# A minibinder against Endonuclease V

The target was a saurian Endonuclease V, possibly one domain of the protein. Its site was mostly helical, with a nonpolar patch bordered by arginines, glutamates and glutamines.

Target sequence: MARRETEPPEQETLRRWEREQAQLKANVIEEDTEEWQKDSTFAGLERVGGVDLSYVKGNDTVACASLVVLSYPELEVLYEDCQMVTVSAPYLAGYLAFREVPFLVEAAQRLQEREPGLRPQVLLVDGNGVLHHRGFGVACHLGVLTDLPCIGVAKNLLQVDGLAKDEQHKGQIRDLQMGGDVFPLRGTSGRVLGMALRSYNKSTKPIYVSVGHRTCLESAVRLVQSCCRYRIPEPIRQADIRSREYIRTHLSSPLGGTSPGPGRKEEAEPKHYFGPRKTLPSPSVNLGLPPPMESELQEVSTGQRDSPSTPGTQGTS

The starting 64-residue minibinder met this surface with its strands and loops: MSKIKIRDGTLIFEGPPFELNGRKLSLQILIIEYPRFIPIFINIYDPARNRVTKSKMLIFLKKE

Backbone model:
């Protein structure tokens, strides 16, 4: 029997997400909207949030979505929400965050309902904001949907718009002498897409800060620096730790297991459990190719953290 | 009253234009349908720049 003439479900999803991205991208506000952001000491800032979504190893449909809120400037955890979720939406190149962000939005909404007094005043997200193939990374996406100031912090350079890990970039990294030192990440038009920040004196590898929503870049970099006890800002670090711990303790029981958790240590910070190791970004994985001409999805979004070469993304094209 | 723009999974209501600080703006209600919830935003939209200058989540509807 011939296959039906109907459009594949993934194409329908792609059209929806292209349109959704285009609409949401218009909602991004790249300036400070809160008085505490404009203060030289961040007076009035008391709560900083971090989020994570970590997959169960070997299972790309089951993950733990977490949200933590830390006190500021003490950076002590005030709130934690971890929930196992089933991620059933297709894995589409250029739209990796789209299958995940709704669960993080739900976590933010649960916080609002359960502990409105602990609502974070800003979110730090492992991944990019406007430093992105289509100018709409995960930090933009989450910020718009939660209506919160949001900052993207990527562990690796996303090589877009003329940015590359070339000799010039390596030289700029070498010029970072101490914690707090920065250099701008300029696109081909001369626009500053983000800032490379040496966040920790003992780490020569910078982090890459970009605007997500309701912040300017300068305020974002100052805040990120103030949240770094180590290379990775504490809200992001704590969210990741708690997601991984939650998975270990809540999925180790297929046999009713009270046995030791998943072995000793995991390797340092395996953020992505999906499929083959996500190594260095590939130029095409998070690229927003022109919309596939469907008006329902007018833009492409990727918000994938530090992994521009997401393997599953490639398989959905 | 207002213009209605209907897109698959996204619904936009745009109010009549008004002027603020020399810019022609409009109120916009943005509704996005997800499998488990529907966020509803109220925006101040600048059509000349295709940008929202202010946004607030008006309602977060859970789907049963």
């Amino acid at each position: 029997m011939a296959r039906r003439e109907t459009e594949p479900p993934e194409q329908e999803t792609l059209r929806r997400w292209e349109r959704e991205q285009a609409q949401l991208k218009a909602n991004v506000i790249e300036e400070d909207t809160e008085e505490w952001q404009k203060d030289s000491t961040f007076a009035g800032l008391e709560r900083v949030g971090g989020v994570d979504l970590s997959y169960v190893k070997g299972n790309d449909t089951v993950a733990c979505a977490s949200l933590v809120v830390l006190s500021y400037p003490e950076l002590e955890v005030l709130y934690e929400d971890c929930q196992m979720v089933t991620v059933s939406a297709p894995y589409l190149a250029g739209y990796l965050a789209f299958r995940e962000v709704p669960f993080l939005v739900e976590a933010a909404q649960r916080l609002q309902e359960r502990e409105p007094g602990l609502r974070p005043q800003v979110l730090l997200v492992d991944g990019n904001g406007v430093l992105h193939h289509r100018g709409f990374g995960v930090a933009c996406h989450l910020g718009v949907l939660t209506d919160l100031p949001c900052i993207g912090v990527a562990k690796n350079l996303l090589q877009v718009d003329g940015l590359a890990k070339d000799e010039q970039h390596k030289g700029q990294i070498r010029d970072l002498q101490m914690g707090g030192d920065v250099f701008p990440l300029r696109g081909t038009s001369g626009r500053v897409l983000g800032m490379a920040l040496r966040s920790y004196n003992k780490s020569t590898k910078p982090i890459y800060v970009s605007v997500g929503h309701r912040t300017c870049l300068e305020s974002a970099v100052r805040l990120v620096q103030s949240c770094c006890r180590y290379r990775i800002p504490e809200p992001i670090r704590q969210a990741d730790i708690r997601s991984r711990e939650y998975i270990r303790t809540h999925l180790s029981s297929p046999l009713g297991g009270t046995s030791p958790g998943p072995g000793r240590k995991e390797e340092a910070e395996p953020k992505h459990y999906f499929g083959p190791r996500k190594t260095l970004p590939s130029p095409s994985v998070n690229l927003g190719l022109p919309p596939p001409m469907e008006s329902e999805l007018q833009e492409v979004s990727t918000g994938q953290r530090d992994s521009p070469s997401t393997p599953g993304t490639q398989g959905t094209s | 009253m207002s213009k209605i723009k209907i897109r698959d999974g996204t619904l936009i209501f745009e109010g009549p234009p008004f002027e603020l600080n020399g810019r022609k703006l409009s109120l916009q209600i943005l509704i996005i349908e997800y499998p488990r919830f529907i966020p509803i935003f109220i925006n101040i939209y600048d059509p000349a720049r295709n940008r929202v200058t202010k946004s607030k989540m008006l309602i977060f509807l859970k789907k049963e």

Every structure and effect on binding described here came from computation rather than experiment. Each variant was built on, and compared with, the best design so far, called the baseline.

## The loops and strands facing the helices

The first variant put glutamine in place of Arg7 and histidine in place of Tyr34, and predicted affinity was far lower. The binder's Arg7 had rested against target Arg19, while its loop residue Tyr34 had hydrogen-bonded to target Glu20 and covered Pro102 and Leu145. Histidine may have been too short to do both, but no reliable pose emerged and the changes were not separated.

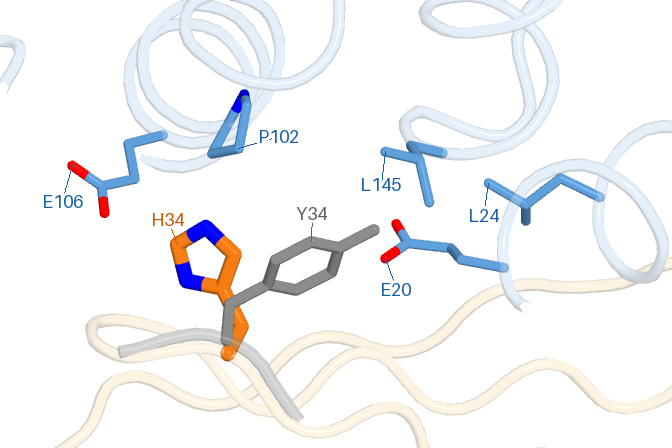
Histidine (orange) in place of Tyr34 (gray), overlaid on the baseline pose, with target residues including Glu20, Pro102 and Leu145 in blue. The close-ups each come from a single predicted structure, whose polar contacts are dashed; the text goes by what most predictions agree on, which may be fewer bonds.

Glutamate in place of Arg36, with proline in place of Phe60, also gave much lower predicted affinity. The loop arginine had formed a salt bridge with target Glu106, and the phenylalanine, on strand 6, had leaned on target Gln109. The binder could not be placed with confidence; charge repulsion and a strand disrupted by proline were both plausible causes.

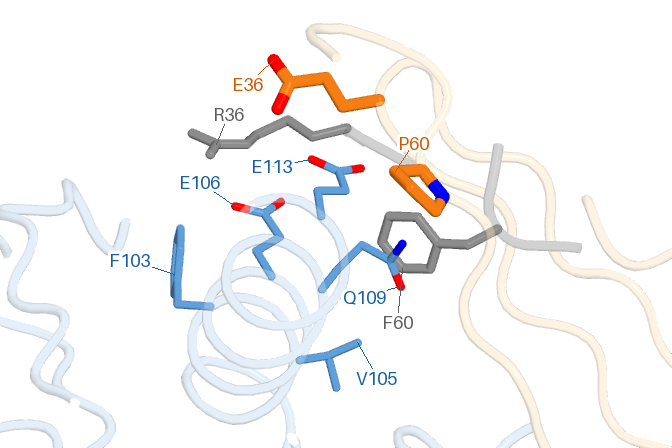
Glutamate in place of Arg36 and proline in place of Phe60, overlaid on the baseline pose near target Glu106 and Gln109.

With valine in place of Gln28, on strand 4, predicted affinity was again far lower. Glutamine had hydrogen-bonded to target Gln23. A short, nonpolar side chain probably suited that neighbour poorly, though there was no trustworthy pose to inspect.

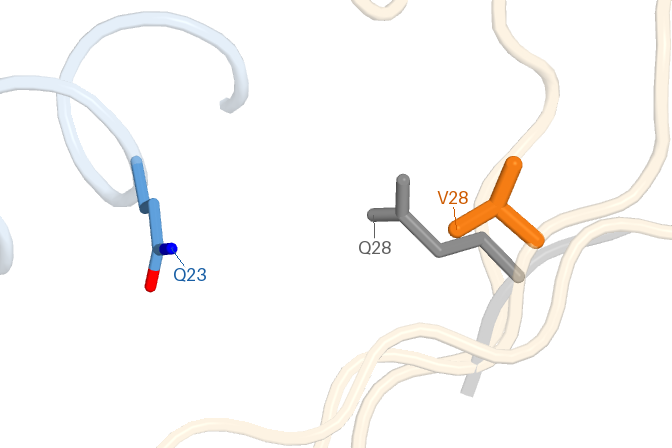
Valine in place of Gln28, with target Gln23.

Aspartate in place of Arg7 left predicted affinity about the same. This strand 1 position still lay against target Arg19, and removing the like-charge pairing brought no evident benefit.

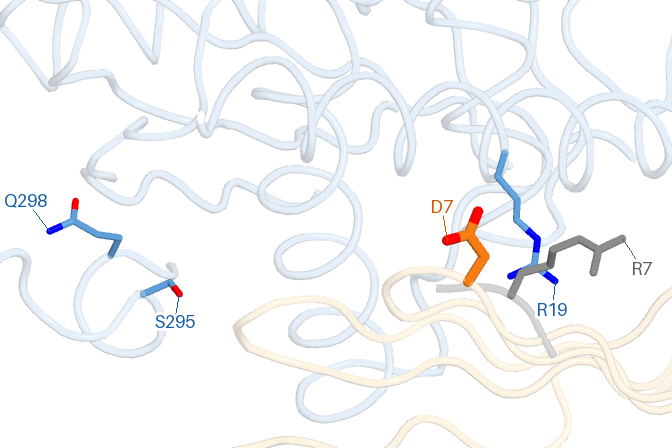
Aspartate in place of Arg7, with target Arg19, Ser295 and Gln298.

Asparagine in place of Tyr34 and methionine in place of Phe41 lowered predicted affinity sharply. Both rings had covered target Leu145, with Phe41, on strand 5, also reaching target Val144. No convincing pose remained, perhaps because the nonpolar patch had lost two aromatic partners at once.

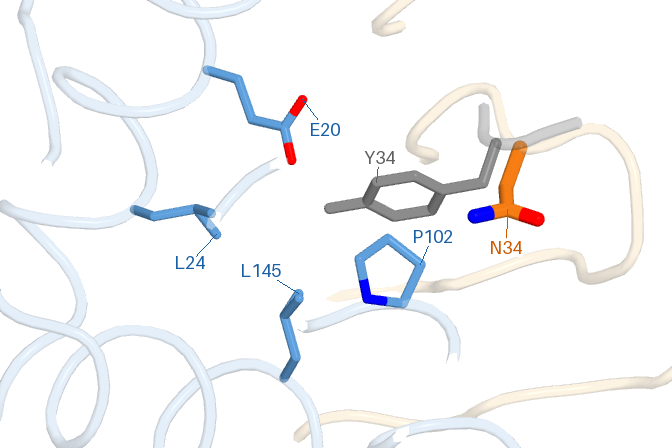
Asparagine in place of Tyr34, overlaid on the baseline pose near target Glu20, Leu24, Pro102 and Leu145.

## Around target Gln23 and Ala26

Isoleucine in place of Val52, on strand 6, gave lower predicted affinity. It still touched target Ala26 and Asn27, but the main-chain hydrogen bond to Ala26 disappeared. The binder shifted, gaining some packing elsewhere while losing contacts that included the salt bridge from its Lys62 to target Glu113. The extra bulk may have held the backbones apart.

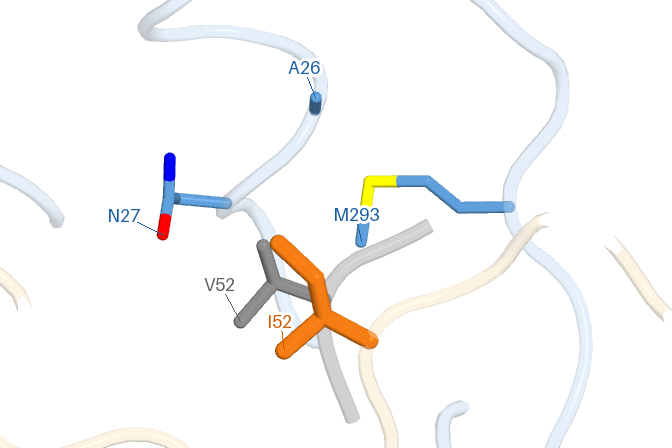
Isoleucine in place of Val52, with target Ala26, Asn27 and Met293.

Next came arginine in place of Gln28 and valine in place of Thr53, and predicted affinity was higher. Arginine only grazed target Gln23, giving up the hydrogen bond, and valine lost threonine's faint contact with target Ile29. Binder Thr10 gained packing against target Arg19, but the contacts did not clearly explain the improvement. Both changes entered the baseline.

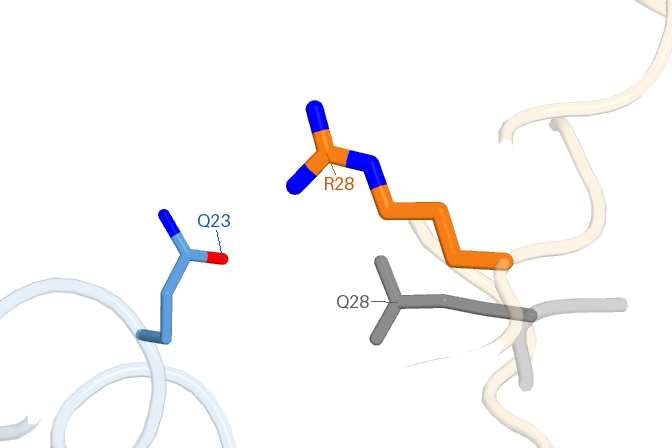
Arginine in place of Gln28, with target Gln23.

## The arginine-rich helix and the neighbouring patch

Tryptophan in place of Asp8 made predicted affinity far lower. This loop residue traded a salt bridge with target Arg15 for packing against Arg16, and binder Thr10 lost its hold on target Arg19. The large ring may have unsettled the whole turn.

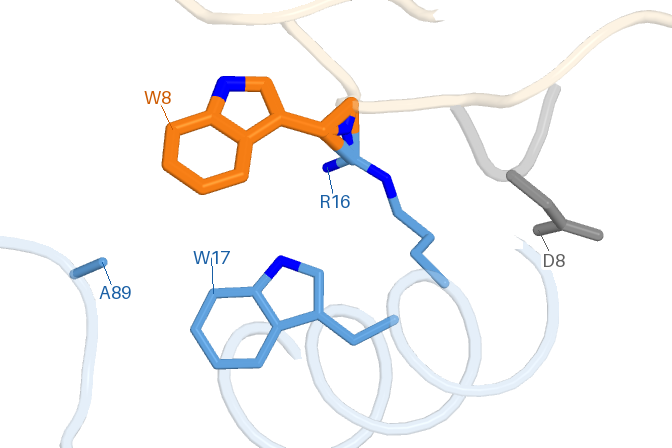
Tryptophan in place of Asp8, with the baseline overlaid on the new pose near target Arg16, Trp17 and Ala89.

Alanine in place of Gly9 and isoleucine in place of Phe60 made little difference to predicted affinity. Alanine, like glycine, merely brushed target Arg16, while isoleucine let go of target Gln109. In the shifted pose, new contacts such as binder Phe41 against target Leu24 may have offset the losses.

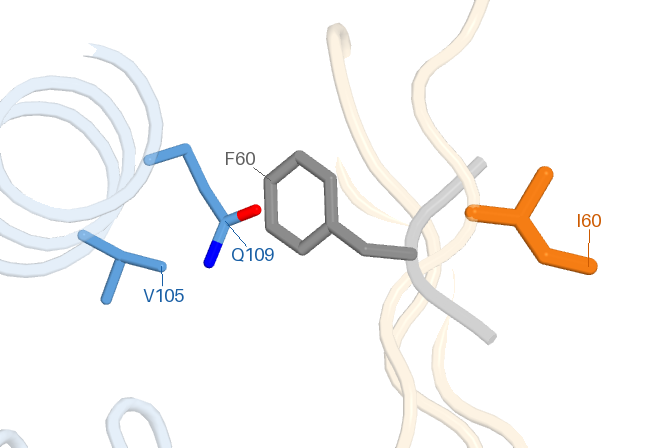
Isoleucine in place of Phe60, with target Val105 and Gln109.

With tyrosine in place of Phe37, on strand 5, predicted affinity was much lower. Phenylalanine had nestled among target Pro102, Val105 and Glu106, whereas tyrosine kept only Val105. The binder moved, and its Tyr34 also left Pro102, suggesting there was little room for the added hydroxyl.

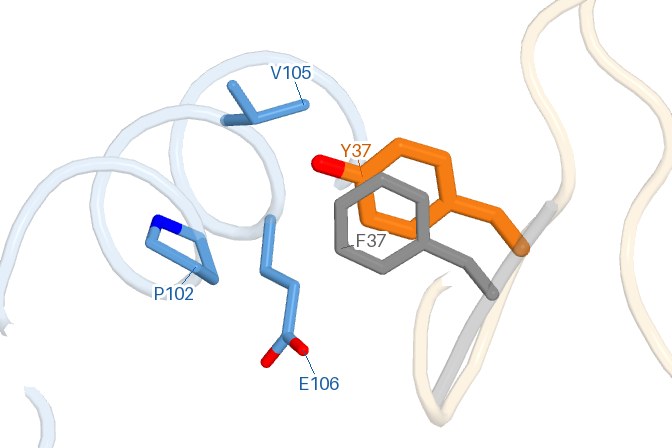
Tyrosine in place of Phe37, with target Pro102, Val105 and Glu106.

A variant with tyrosine in place of Gly9 and arginine in place of Tyr34 had far lower predicted affinity. Its pose was uncertain. Arginine could in principle pair with target Glu20 but would hardly reproduce a ring's fit over Pro102 and Leu145, and replacing the loop glycine might have added strain.

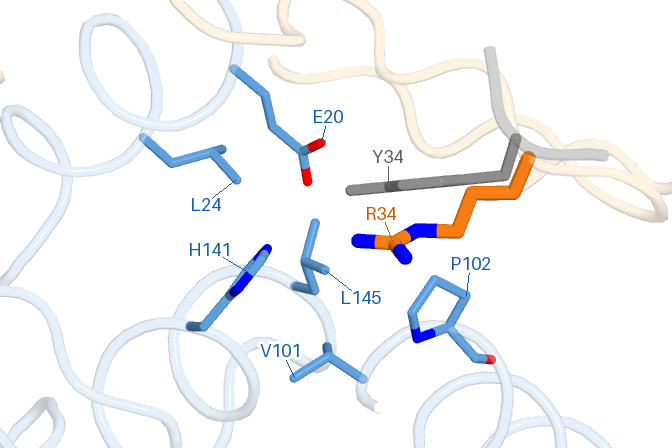
Arginine in place of Tyr34, overlaid on the baseline pose near target Glu20, Pro102, His141 and Leu145.

Histidine in place of Asp8, with asparagine in place of Ile32, left predicted affinity essentially unchanged. In a different pose, histidine gave up the salt bridge to target Arg15 but met Glu12 and Arg16 and hydrogen-bonded to Arg19, possibly in compensation. Asparagine, on strand 4, stayed against target Glu20 and lost Leu24. Neither change was kept.

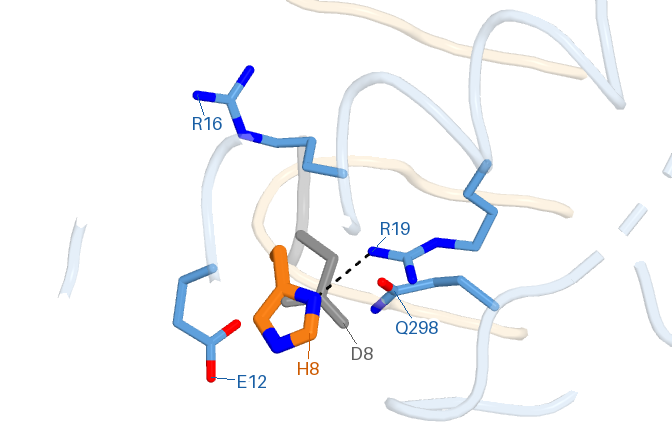
Histidine in place of Asp8, with the baseline overlaid on the new pose near target Glu12, Arg16 and Arg19.

Isoleucine in place of Thr10, on strand 2, gave higher predicted affinity and joined the baseline. Threonine had engaged target Arg19 through packing and a backbone hydrogen bond. Isoleucine lay across target Arg16, Arg19 and Glu20, probably using the hydrocarbon stems of those charged side chains. The pose also shifted, bringing binder Phe41 onto target Leu24 and Val144 while shedding contacts with Gln109 and Glu113.

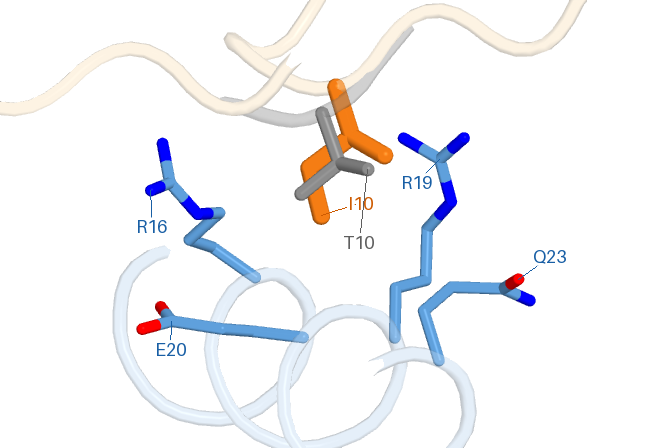
Isoleucine in place of Thr10, with target Arg16, Arg19, Glu20 and Gln23.

Threonine in place of Ile32 and leucine in place of Arg51 sent predicted affinity far lower. Threonine exchanged packing against target Leu24 for hydrogen bonds to Arg16 and Glu20. Binder position 51 made only glancing contacts before and after, but its neighbour Val52 came away from target Ala26 and Asn27, a loss that may have outweighed the new bonds.

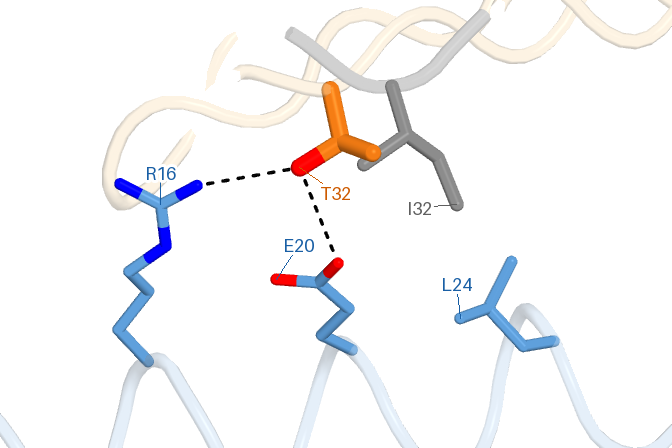
Threonine in place of Ile32, with target Arg16, Glu20 and Leu24.

With glutamine in place of Ile10 and histidine in place of Arg36, predicted affinity held roughly level, and the baseline stood. Glutamine only skimmed the target helix, and histidine touched target Glu106 without the salt bridge. A new hydrogen bond from binder Tyr34 to target His141 may have helped, but the contacts did not fully account for this tolerance.

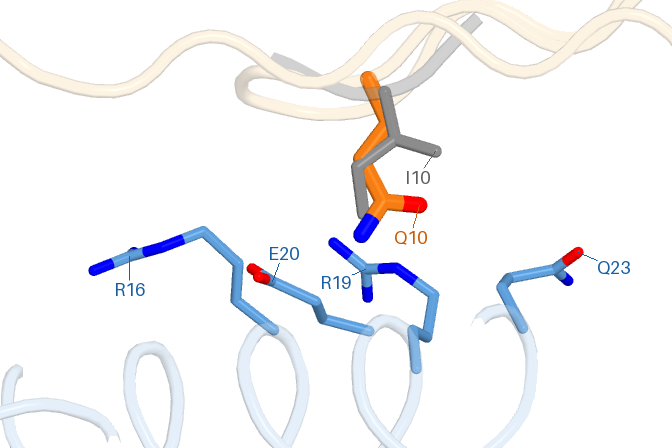
Glutamine in place of Ile10, with target Arg16, Arg19, Glu20 and Gln23.

## The helix end at target Leu145

Asparagine in place of Ile10 and tyrosine in place of Met57 resulted in lower predicted affinity. Asparagine scarcely reached target Glu20 and Gln23. On strand 6, methionine had lain along target Leu145, Thr146 and Asp147; tyrosine lost Thr146 but hydrogen-bonded to the Leu145 backbone. The missing isoleucine packing was one possible cause, though either change could have been responsible.

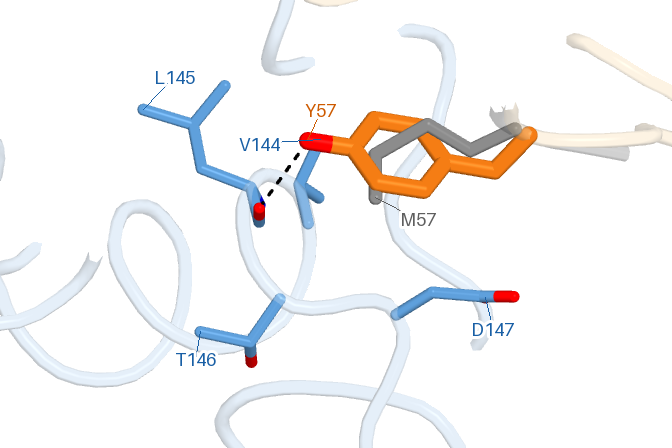
Tyrosine in place of Met57, with target Val144, Leu145, Thr146 and Asp147.

Aspartate in place of Ile6, together with arginine in place of Met57, produced higher predicted affinity, and both were kept. Binder position 6, on strand 1, had no consistent target contact either way. Arginine hydrogen-bonded to target Gln109 and the Leu145 backbone and made a backbone hydrogen bond with Asp147, while binder Phe60 settled onto target Val105 and Gln109. A long, positive donor plausibly suited the exposed carbonyls at a helix end, although this change was never tested alone.

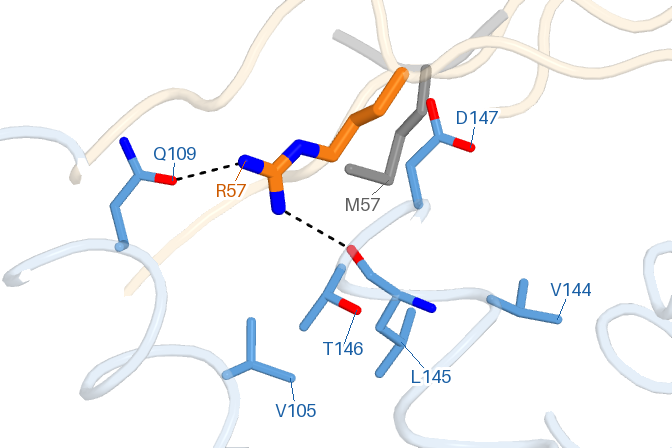
Arginine in place of Met57, with target residues including Gln109, Leu145 and Asp147.

## The interface as a whole

That variant was the best overall, with far higher predicted affinity than the start. Its changed residues were Asp6, Ile10, Arg28, Val53 and Arg57.

Final sequence: MSKIKDRDGILIFEGPPFELNGRKLSLRILIIEYPRFIPIFINIYDPARNRVVKSKRLIFLKKE

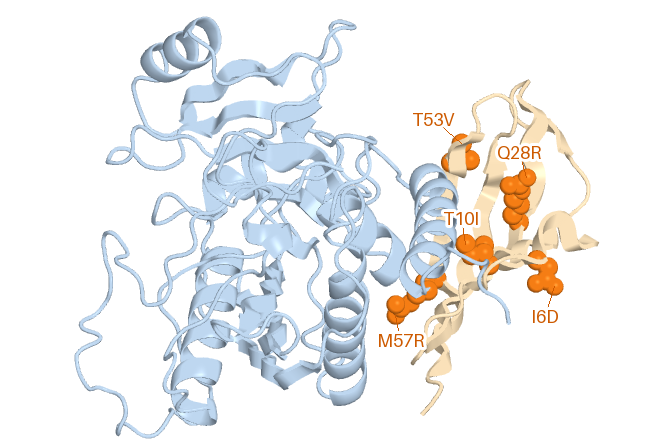
The final complex, with the target pale blue, the binder pale orange and side chains that differ from the start as orange spheres.

The predictions favored an aromatic centre on the binder: Tyr34 bonding to target Glu20 while covering Pro102 and Leu145, Phe37 against target Pro102 and Val105, and probably Phe41 over target Val144 and Leu145. Around it, they favored a compact Val52 that allowed backbone pairing with target Ala26, and a nonpolar Ile10 across target Arg19 and Glu20. Arginines at binder positions 28 and 57 also fared well, though each arrived with a second change.

Salt bridges appeared more negotiable, since those from binder positions 8 and 36 were each lost in a variant with little net effect. The predictions argued against extra bulk at binder positions 37 and 52, tryptophan at 8 and valine at 28. They also cautioned against replacing Tyr34, as every variant that did so, always alongside another change, had far lower predicted affinity.